# Swapping residues in a nanobody against a plant fibronectin type-III domain

The target was a malvid protein annotated as a subtilisin-like protease fibronectin type-III domain-containing protein, possibly just one domain of it.

Target sequence: MGEFTCLPNAAIGGSELNYPSFAANFRGGVQNGRLEYKRTVTNVGSLTSSYAVQVEVSKGVSVIVKPKILSFSKLGQKLSYKVTIVGKSKRSSDSSFGSLTWVSEKYRVRSPIAITWQ

Starting nanobody: EVQLVESGGGLVQPGGSLRLSCAASGFTPILFAMAWFRQAPGKEREGVSGINTRTGSTYYADSVKGRFTISSDNAKNTVYLQMNSLRPEDTAVYYCARGVAIISNGVIEDDFQYWGKGTLVTVSS

Computed backbone of the complex, before any changes:
Amino acid sequence: MGEFTCLPNAAIGGSELNYPSFAANFRGGVQNGRLEYKRTVTNVGSLTSSYAVQVEVSKGVSVIVKPKILSFSKLGQKLSYKVTIVGKSKRSSDSSFGSLTWVSEKYRVRSPIAITWQ
Amino acid sequence: EVQLVESGGGLVQPGGSLRLSCAASGFTPILFAMAWFRQAPGKEREGVSGINTRTGSTYYADSVKGRFTISSDNAKNTVYLQMNSLRPEDTAVYYCARGVAIISNGVIEDDFQYWGKGTLVTVSS
Repeated sequence: MGEFTCLPNAAIGGSELNYPSFAANFRGGVQNGRLEYKRTVTNVGSLTSSYAVQVEVSKGVSVIVKPKILSFSKLGQKLSYKVTIVGKSKRSSDSSFGSLTWVSEKYRVRSPIAITWQ
Repeated sequence: EVQLVESGGGLVQPGGSLRLSCAASGFTPILFAMAWFRQAPGKEREGVSGINTRTGSTYYADSVKGRFTISSDNAKNTVYLQMNSLRPEDTAVYYCARGVAIISNGVIEDDFQYWGKGTLVTVSS
């Protein structure tokens, strides 16, 4: 996922692509469940570019992203980021959906977020 | 240079209304969140409301839900905070901020890169 992740064709047309998702499975009834993910992305687009993170998720879920901006200075450069998903207590069988998107002037790289309580 | 200029603060009676405006200038093509923070005397600055200017998604602190409404006019690069049913505890310096759009976590200072100088709102009889 990390070192093989790239932005294929995102440079053309500016279309949004779905990239590897974040799946969080929490126990029902457990308060403040927490999962961390590390992802590595490779710049296959412009020589230099900056991406700012955008997150949309349902209430009852917190998403922490570090860093909040990825700045590439060359093609093929790899940068990493960390995502922490914190979910409040919910019943088993509940679910929530959202997305994390890295946005630059030319490209948008969207990763779906799927959260379940079991 | 990115600038954020707040206006619309002032003195108002409890139960009254004010509309704050924040005019943004400068180039921030990847920063889609605009938000209002406030700092009451002797207290930490807190997030009040935010909007993702690309999607229209909004956030409100529990203390202001149902009384405050955030909106944006993207053509004017301006964000508004309509404050109704004002209470003495709403007295604060209100700051406009621009940053990354992680507003489902609430509106927290770490997500905002550019800040206005603030406008004072006083709610007193």

The site lay mainly along the target's strand from S50 to E56, with K68 and the V103 to E105 stretch nearby. The binder's CDR1 sat near target A52 and V103, CDR2 faced Q54 and E56, and CDR3 ran along V53 to V57 and reached K68. Numbering is sequential along each chain, with no antibody scheme.

Every structure and outcome here was computed, and none was measured. Each round made one swap in the template, meaning the best design so far.

## Round 1: N105F

Binder N105, in CDR3, only grazed target V61 and S62. Phenylalanine was predicted to make the binder far less sticky, and the swap was dropped. No reliable pose emerged. Light contact need not mean spare room, and the ring may have been too bulky.

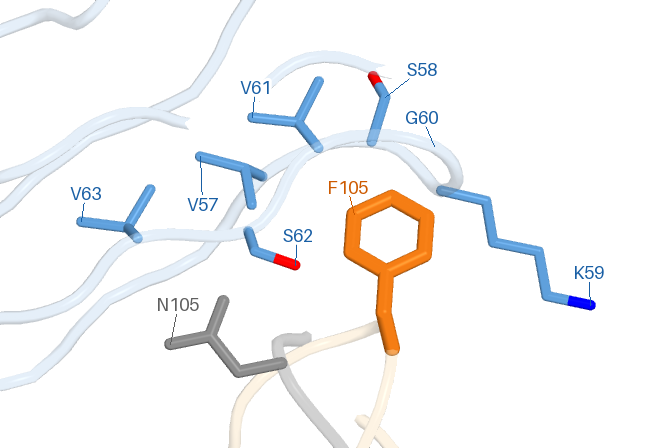
N105F overlaid on the template's pose near target V61 and S62, with the old side chain gray, the new one orange and target residues blue. The close-ups each come from a single predicted structure, whose polar contacts are dashed; the description keeps to bonds found in a majority of the models.

## Round 2: N52I

Binder N52, in CDR2, hydrogen-bonded to target Q54 and E56. Predicted affinity was badly compromised, so the template stood. The variant had no convincing placement, probably because isoleucine offers these polar partners neither a donor nor an acceptor.

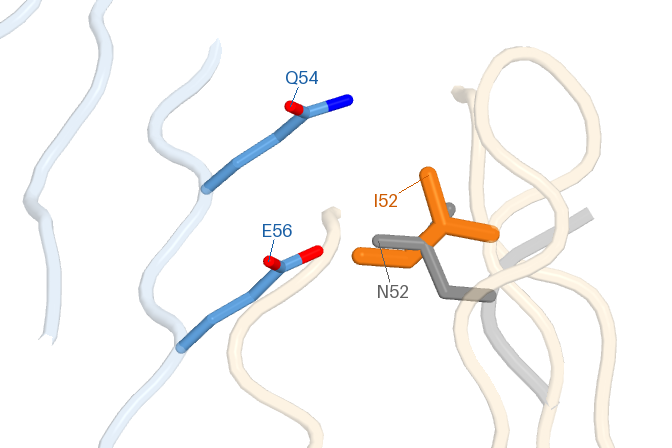
N52I beside target Q54 and E56.

## Round 3: A101H

Binder A101, in CDR3, packed against target Q54 and made a backbone-to-backbone hydrogen bond with V55. With histidine, the modelled interaction lost much of its strength, and the swap was discarded.

H101 only brushed target V53, Q54 and V55. Binder V100 picked up target A52, but binder N52, T55 and S57 all lost their hydrogen bonds to E56. The larger side chain likely pushed the binder off the strand, disturbing CDR2 too.

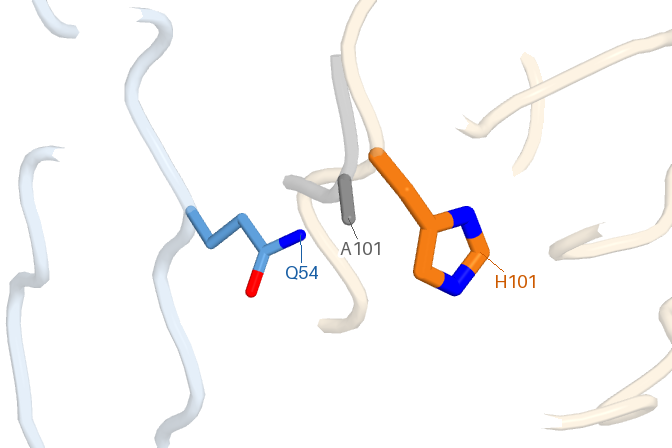
A101H next to target Q54.

## Round 4: A101P

Proline went in at the same alanine, which lay against target Q54 and paired with the V55 backbone. The swap was computed to be strongly affinity-reducing and was not kept. No trustworthy complex came out. Proline lacks a backbone NH and restricts the chain's shape, either of which could spoil strand pairing.

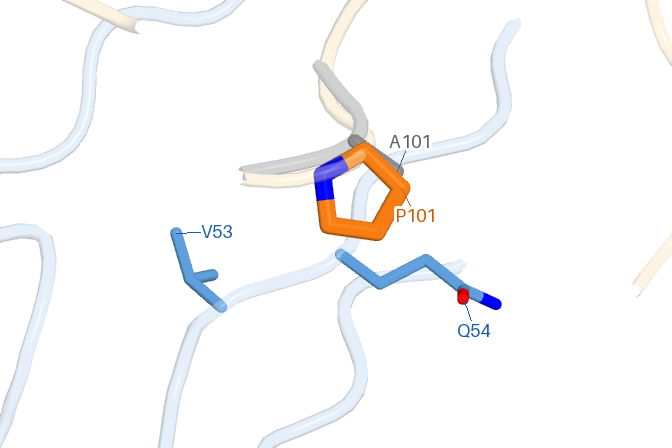
A101P superimposed on the template's pose by target V53 and Q54.

## Round 5: V100E

Binder V100, in CDR3, rested against target K68. With glutamate in the sequence, expected affinity was far lower, and valine stayed. The pose was too uncertain to read. An acid near lysine looks attractive, but this spot may need compact, nonpolar packing, and binder D110 and D111 already supplied negative charge.

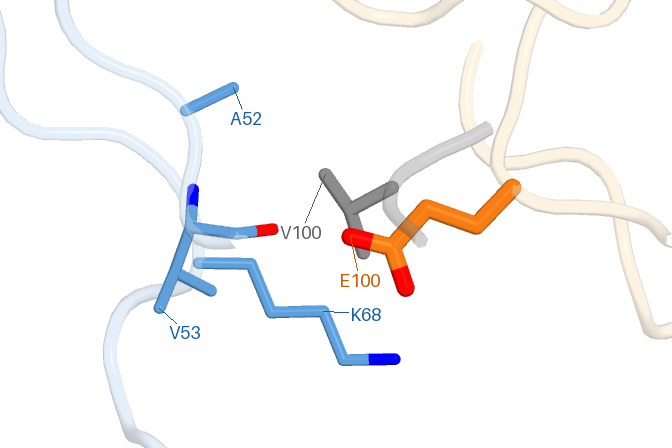
V100E among target A52, V53 and K68.

## Round 6: D111T

Binder D111, in CDR3, packed on target K68 and formed a salt bridge with it. Threonine left the binder much less sticky in the prediction and was rejected. There was no dependable pose, plausibly because a neutral hydroxyl cannot replace the charge pair.

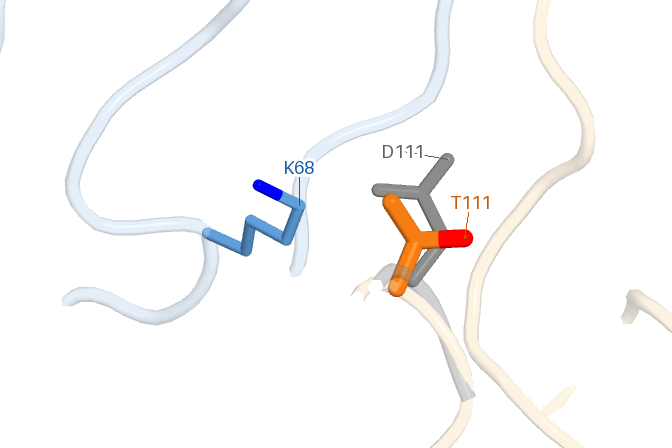
D111T laid onto the template's pose at target K68.

## Round 7: I103S

Binder I103, in CDR3, had no consistent contact with the target. Computed affinity was severely compromised by serine, so isoleucine remained. The variant found no clear pose, and the contacts don't explain why. Perhaps isoleucine supported the loop's own shape.

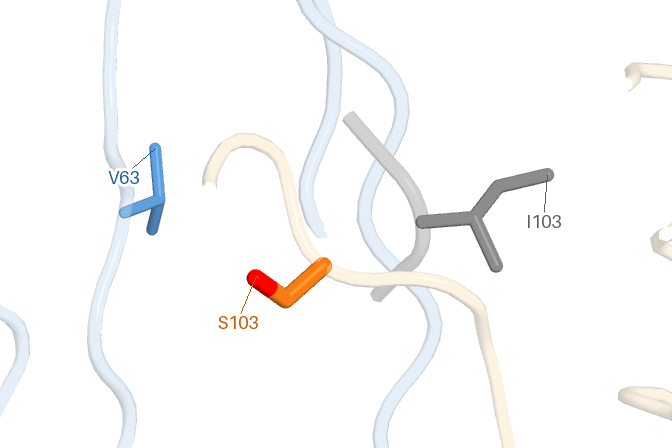
I103S overlaid on the template's pose near target V63.

## Round 8: I30L

Binder I30, in CDR1, packed against target S50, A52 and S104. The leucine variant's predicted interaction was far weaker than the template's, and it was set aside. It could not be placed with confidence. Leucine has the same atoms but branches farther from the backbone, so shape may have mattered more than greasiness.

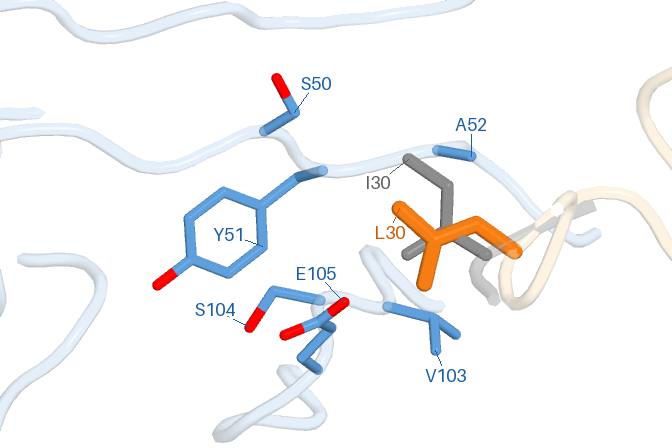
I30L with target S50, A52 and S104.

## Round 9: R54N

Binder R54, in CDR2, hydrogen-bonded to target Q54 and sat close to the target's positively charged R108. Asparagine was predicted to enhance affinity, and this variant became the template.

N54 kept the bond to Q54. Binder T55 also gained packing on target E56, and binder I102 on K68. The likely benefit was removing charge repulsion while keeping a polar partner for Q54.

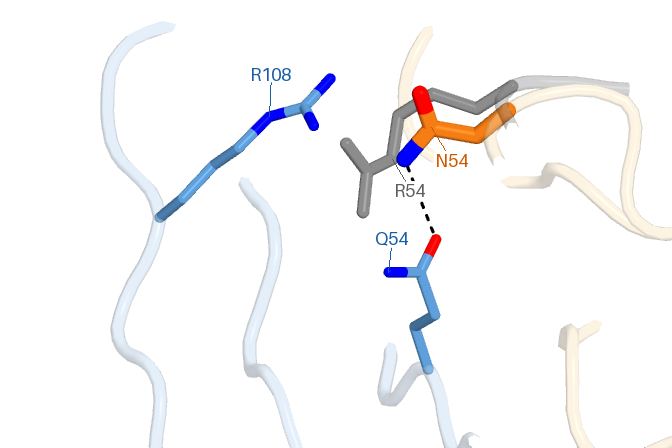
R54N beside target Q54 and R108.

## Round 10: V100Q

In the new template, binder V100 packed on target V53 as well as K68. Once glutamine replaced it, expected affinity fell steeply, so the swap went no further. No credible pose was found. Since neutral glutamine fared like glutamate, length, polarity or lost branching seems a better explanation than charge alone.

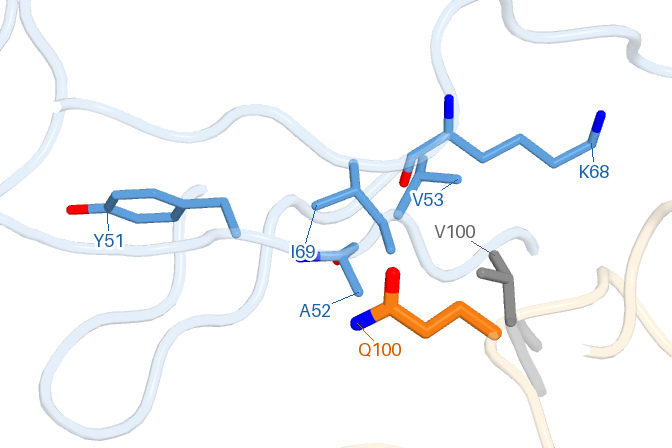
V100Q superimposed on the template's pose near target V53 and K68.

## Round 11: D110S

Binder D110, in CDR3, had started with a salt bridge to target K68 but by now barely reached it. Serine made the modelled binder about as sticky as before, and the template kept D110. S110 also just skimmed K68, suggesting that this acid contributed little in the current pose.

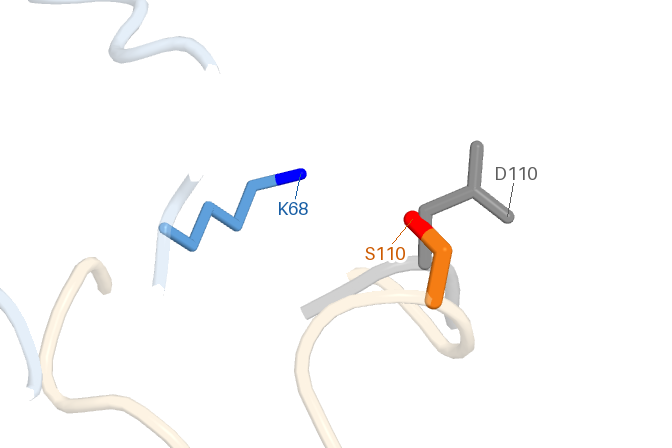
D110S near target K68.

## Round 12: S104R

Binder S104, in CDR3, packed on target V57 and hydrogen-bonded to its backbone. Predicted affinity was heavily compromised, and arginine was not adopted. The complex had no well-defined arrangement. A long, charged side chain probably could not fit where serine had tucked against the backbone.

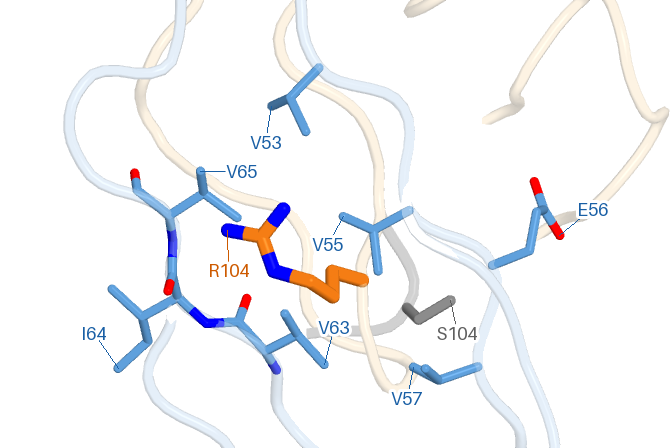
R104 from the S104R swap, laid onto the template's pose near target V55, V57 and V63.

## Round 13: I30T

Binder I30 still lay against target S50, A52 and S104. With threonine, the computed interaction roughly kept its strength, and the template was unchanged. T30 packed on target V103 and S104 instead. Threonine branches at the beta carbon, as isoleucine does, which may explain why it was tolerated when leucine was not.

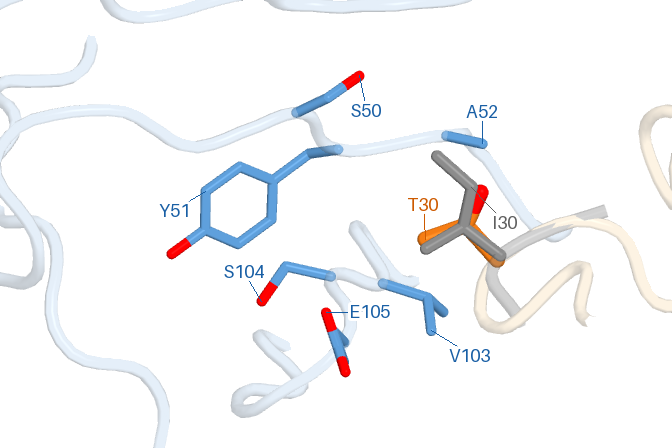
I30T with target S50, A52, V103 and S104.

## Round 14: F32L

Binder F32, in CDR1, packed against target V103. Leucine came out as affinity-enhancing in the prediction and joined N54 in the template. L32 touched the same valine, so the contacts alone don't account for the gain. A smaller hydrophobic group may simply have fitted more comfortably.

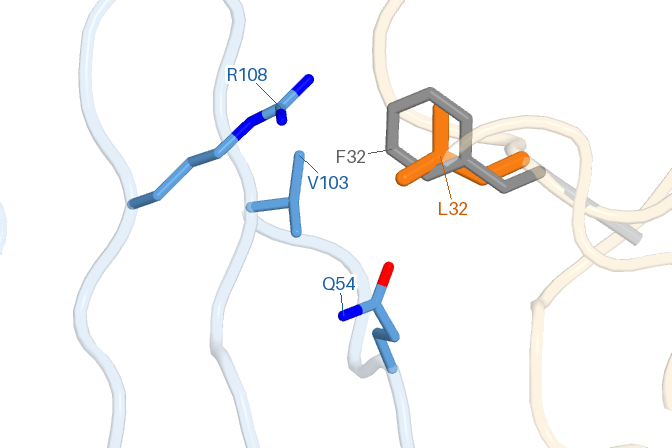
F32L by target Q54, V103 and R108.

## Round 15: N52Q

Binder N52 was still hydrogen-bonded to target Q54 and E56. With glutamine in place, expected affinity was much lower, and asparagine was retained. No pose could be trusted. Glutamine carries the same amide one carbon farther out, so together with N52I this suggests that both polarity and reach mattered.

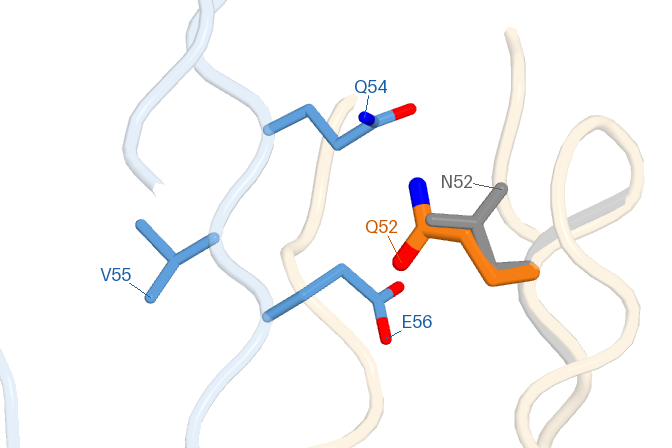
N52Q overlaid on the template's pose along target Q54, V55 and E56.

## Round 16: F27L

Binder F27, in CDR1, leaned on target E105. Leucine made the binder neither clearly more nor less sticky in the model, and it was not carried forward. L27 had no lasting target contact, so the ring's packing had probably added little.

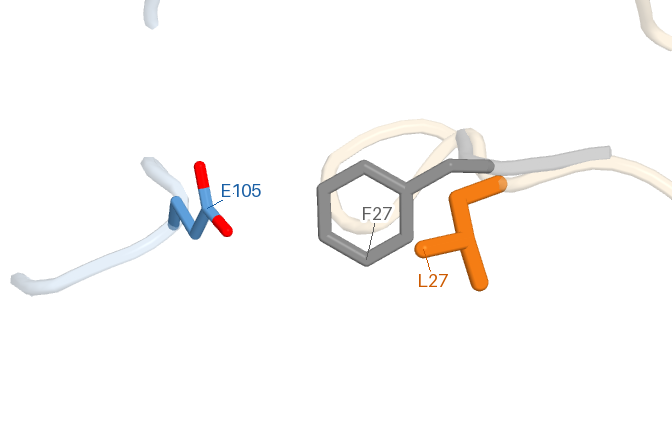
F27L near target E105.

## Round 17: D111A

Binder D111 still packed on target K68 and held its salt bridge. Computed affinity was sharply compromised by alanine, leaving the template as it was. The variant gave no reliable pose. As with threonine, the missing carboxylate is the simplest explanation.

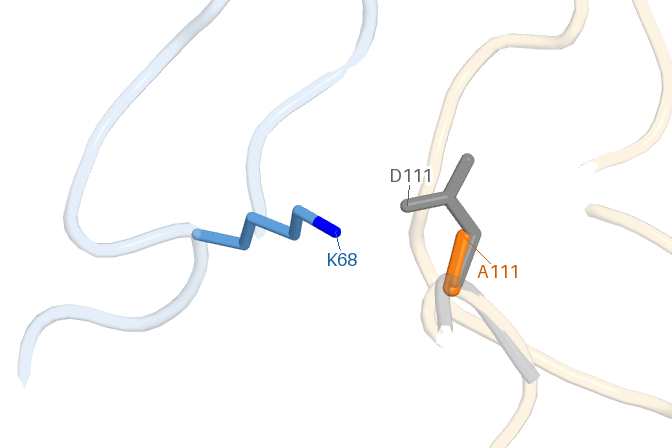
D111A superimposed on the template's pose at target K68.

## Round 18: N105S

Binder N105 made only glancing contact with target V61 and S62. The serine variant's predicted interaction was about as strong as the template's, so N105 stayed. S105 packed on target S62, and binder I102 gained contact with target V65, without a clear net benefit. Set beside N105F, this suggests room for a small polar residue but not a large ring.

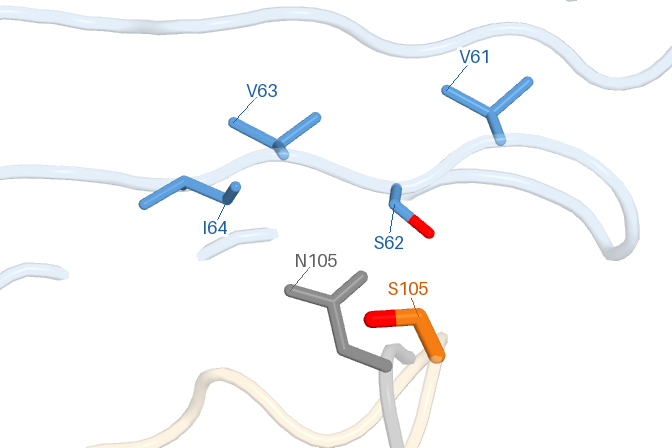
N105S beside target V61 and S62.

## The resulting design

The best design carried R54N and F32L: EVQLVESGGGLVQPGGSLRLSCAASGFTPILLAMAWFRQAPGKEREGVSGINTNTGSTYYADSVKGRFTISSDNAKNTVYLQMNSLRPEDTAVYYCARGVAIISNGVIEDDFQYWGKGTLVTVSS

It was predicted to bind better than the starting nanobody, with moderate confidence in the modelled interface. In this complex, binder N54 hydrogen-bonded to target R108 as well as Q54.

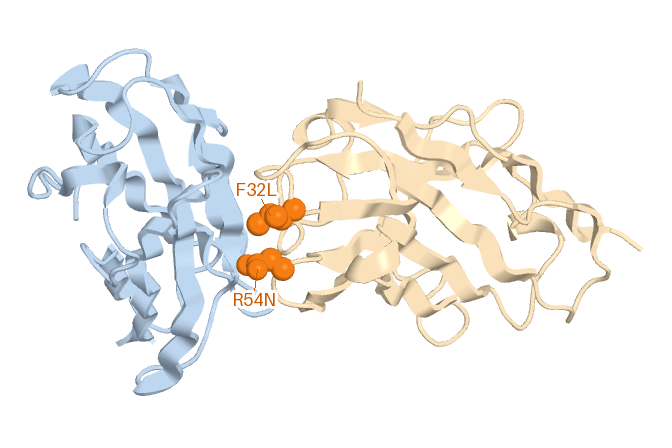
The whole final complex, with the target pale blue, the binder pale orange and the side chains changed from the start as orange spheres.

## What this target wants from a binder

The predictions favor a CDR3 lying close along the target's V53 to V57 stretch. That means compact, nonpolar V100 on target V53 and K68, small A101 pairing with the V55 backbone, and small S104 bonding to the V57 backbone. Binder I102 supplied hydrophobic packing, though it was never varied. An acid at binder 111 was favored for target K68, while the one at 110 was dispensable.

In CDR2, they favor short, neutral, polar side chains: N52 for target Q54 and E56, backed by T55 and S57, and asparagine over arginine at 54, near target R108. In CDR1, they favor leucine over phenylalanine at 32, against target V103, and a beta-branched residue at 30. Binder 27 tolerated leucine.

The changes to avoid, by these models, are bulk at binder 101, 104 or 105, proline at 101, long polar residues at 100, a longer or nonpolar residue at 52, and loss of the charge at 111. They also favor keeping binder I103, even though it had no steady hold on the target.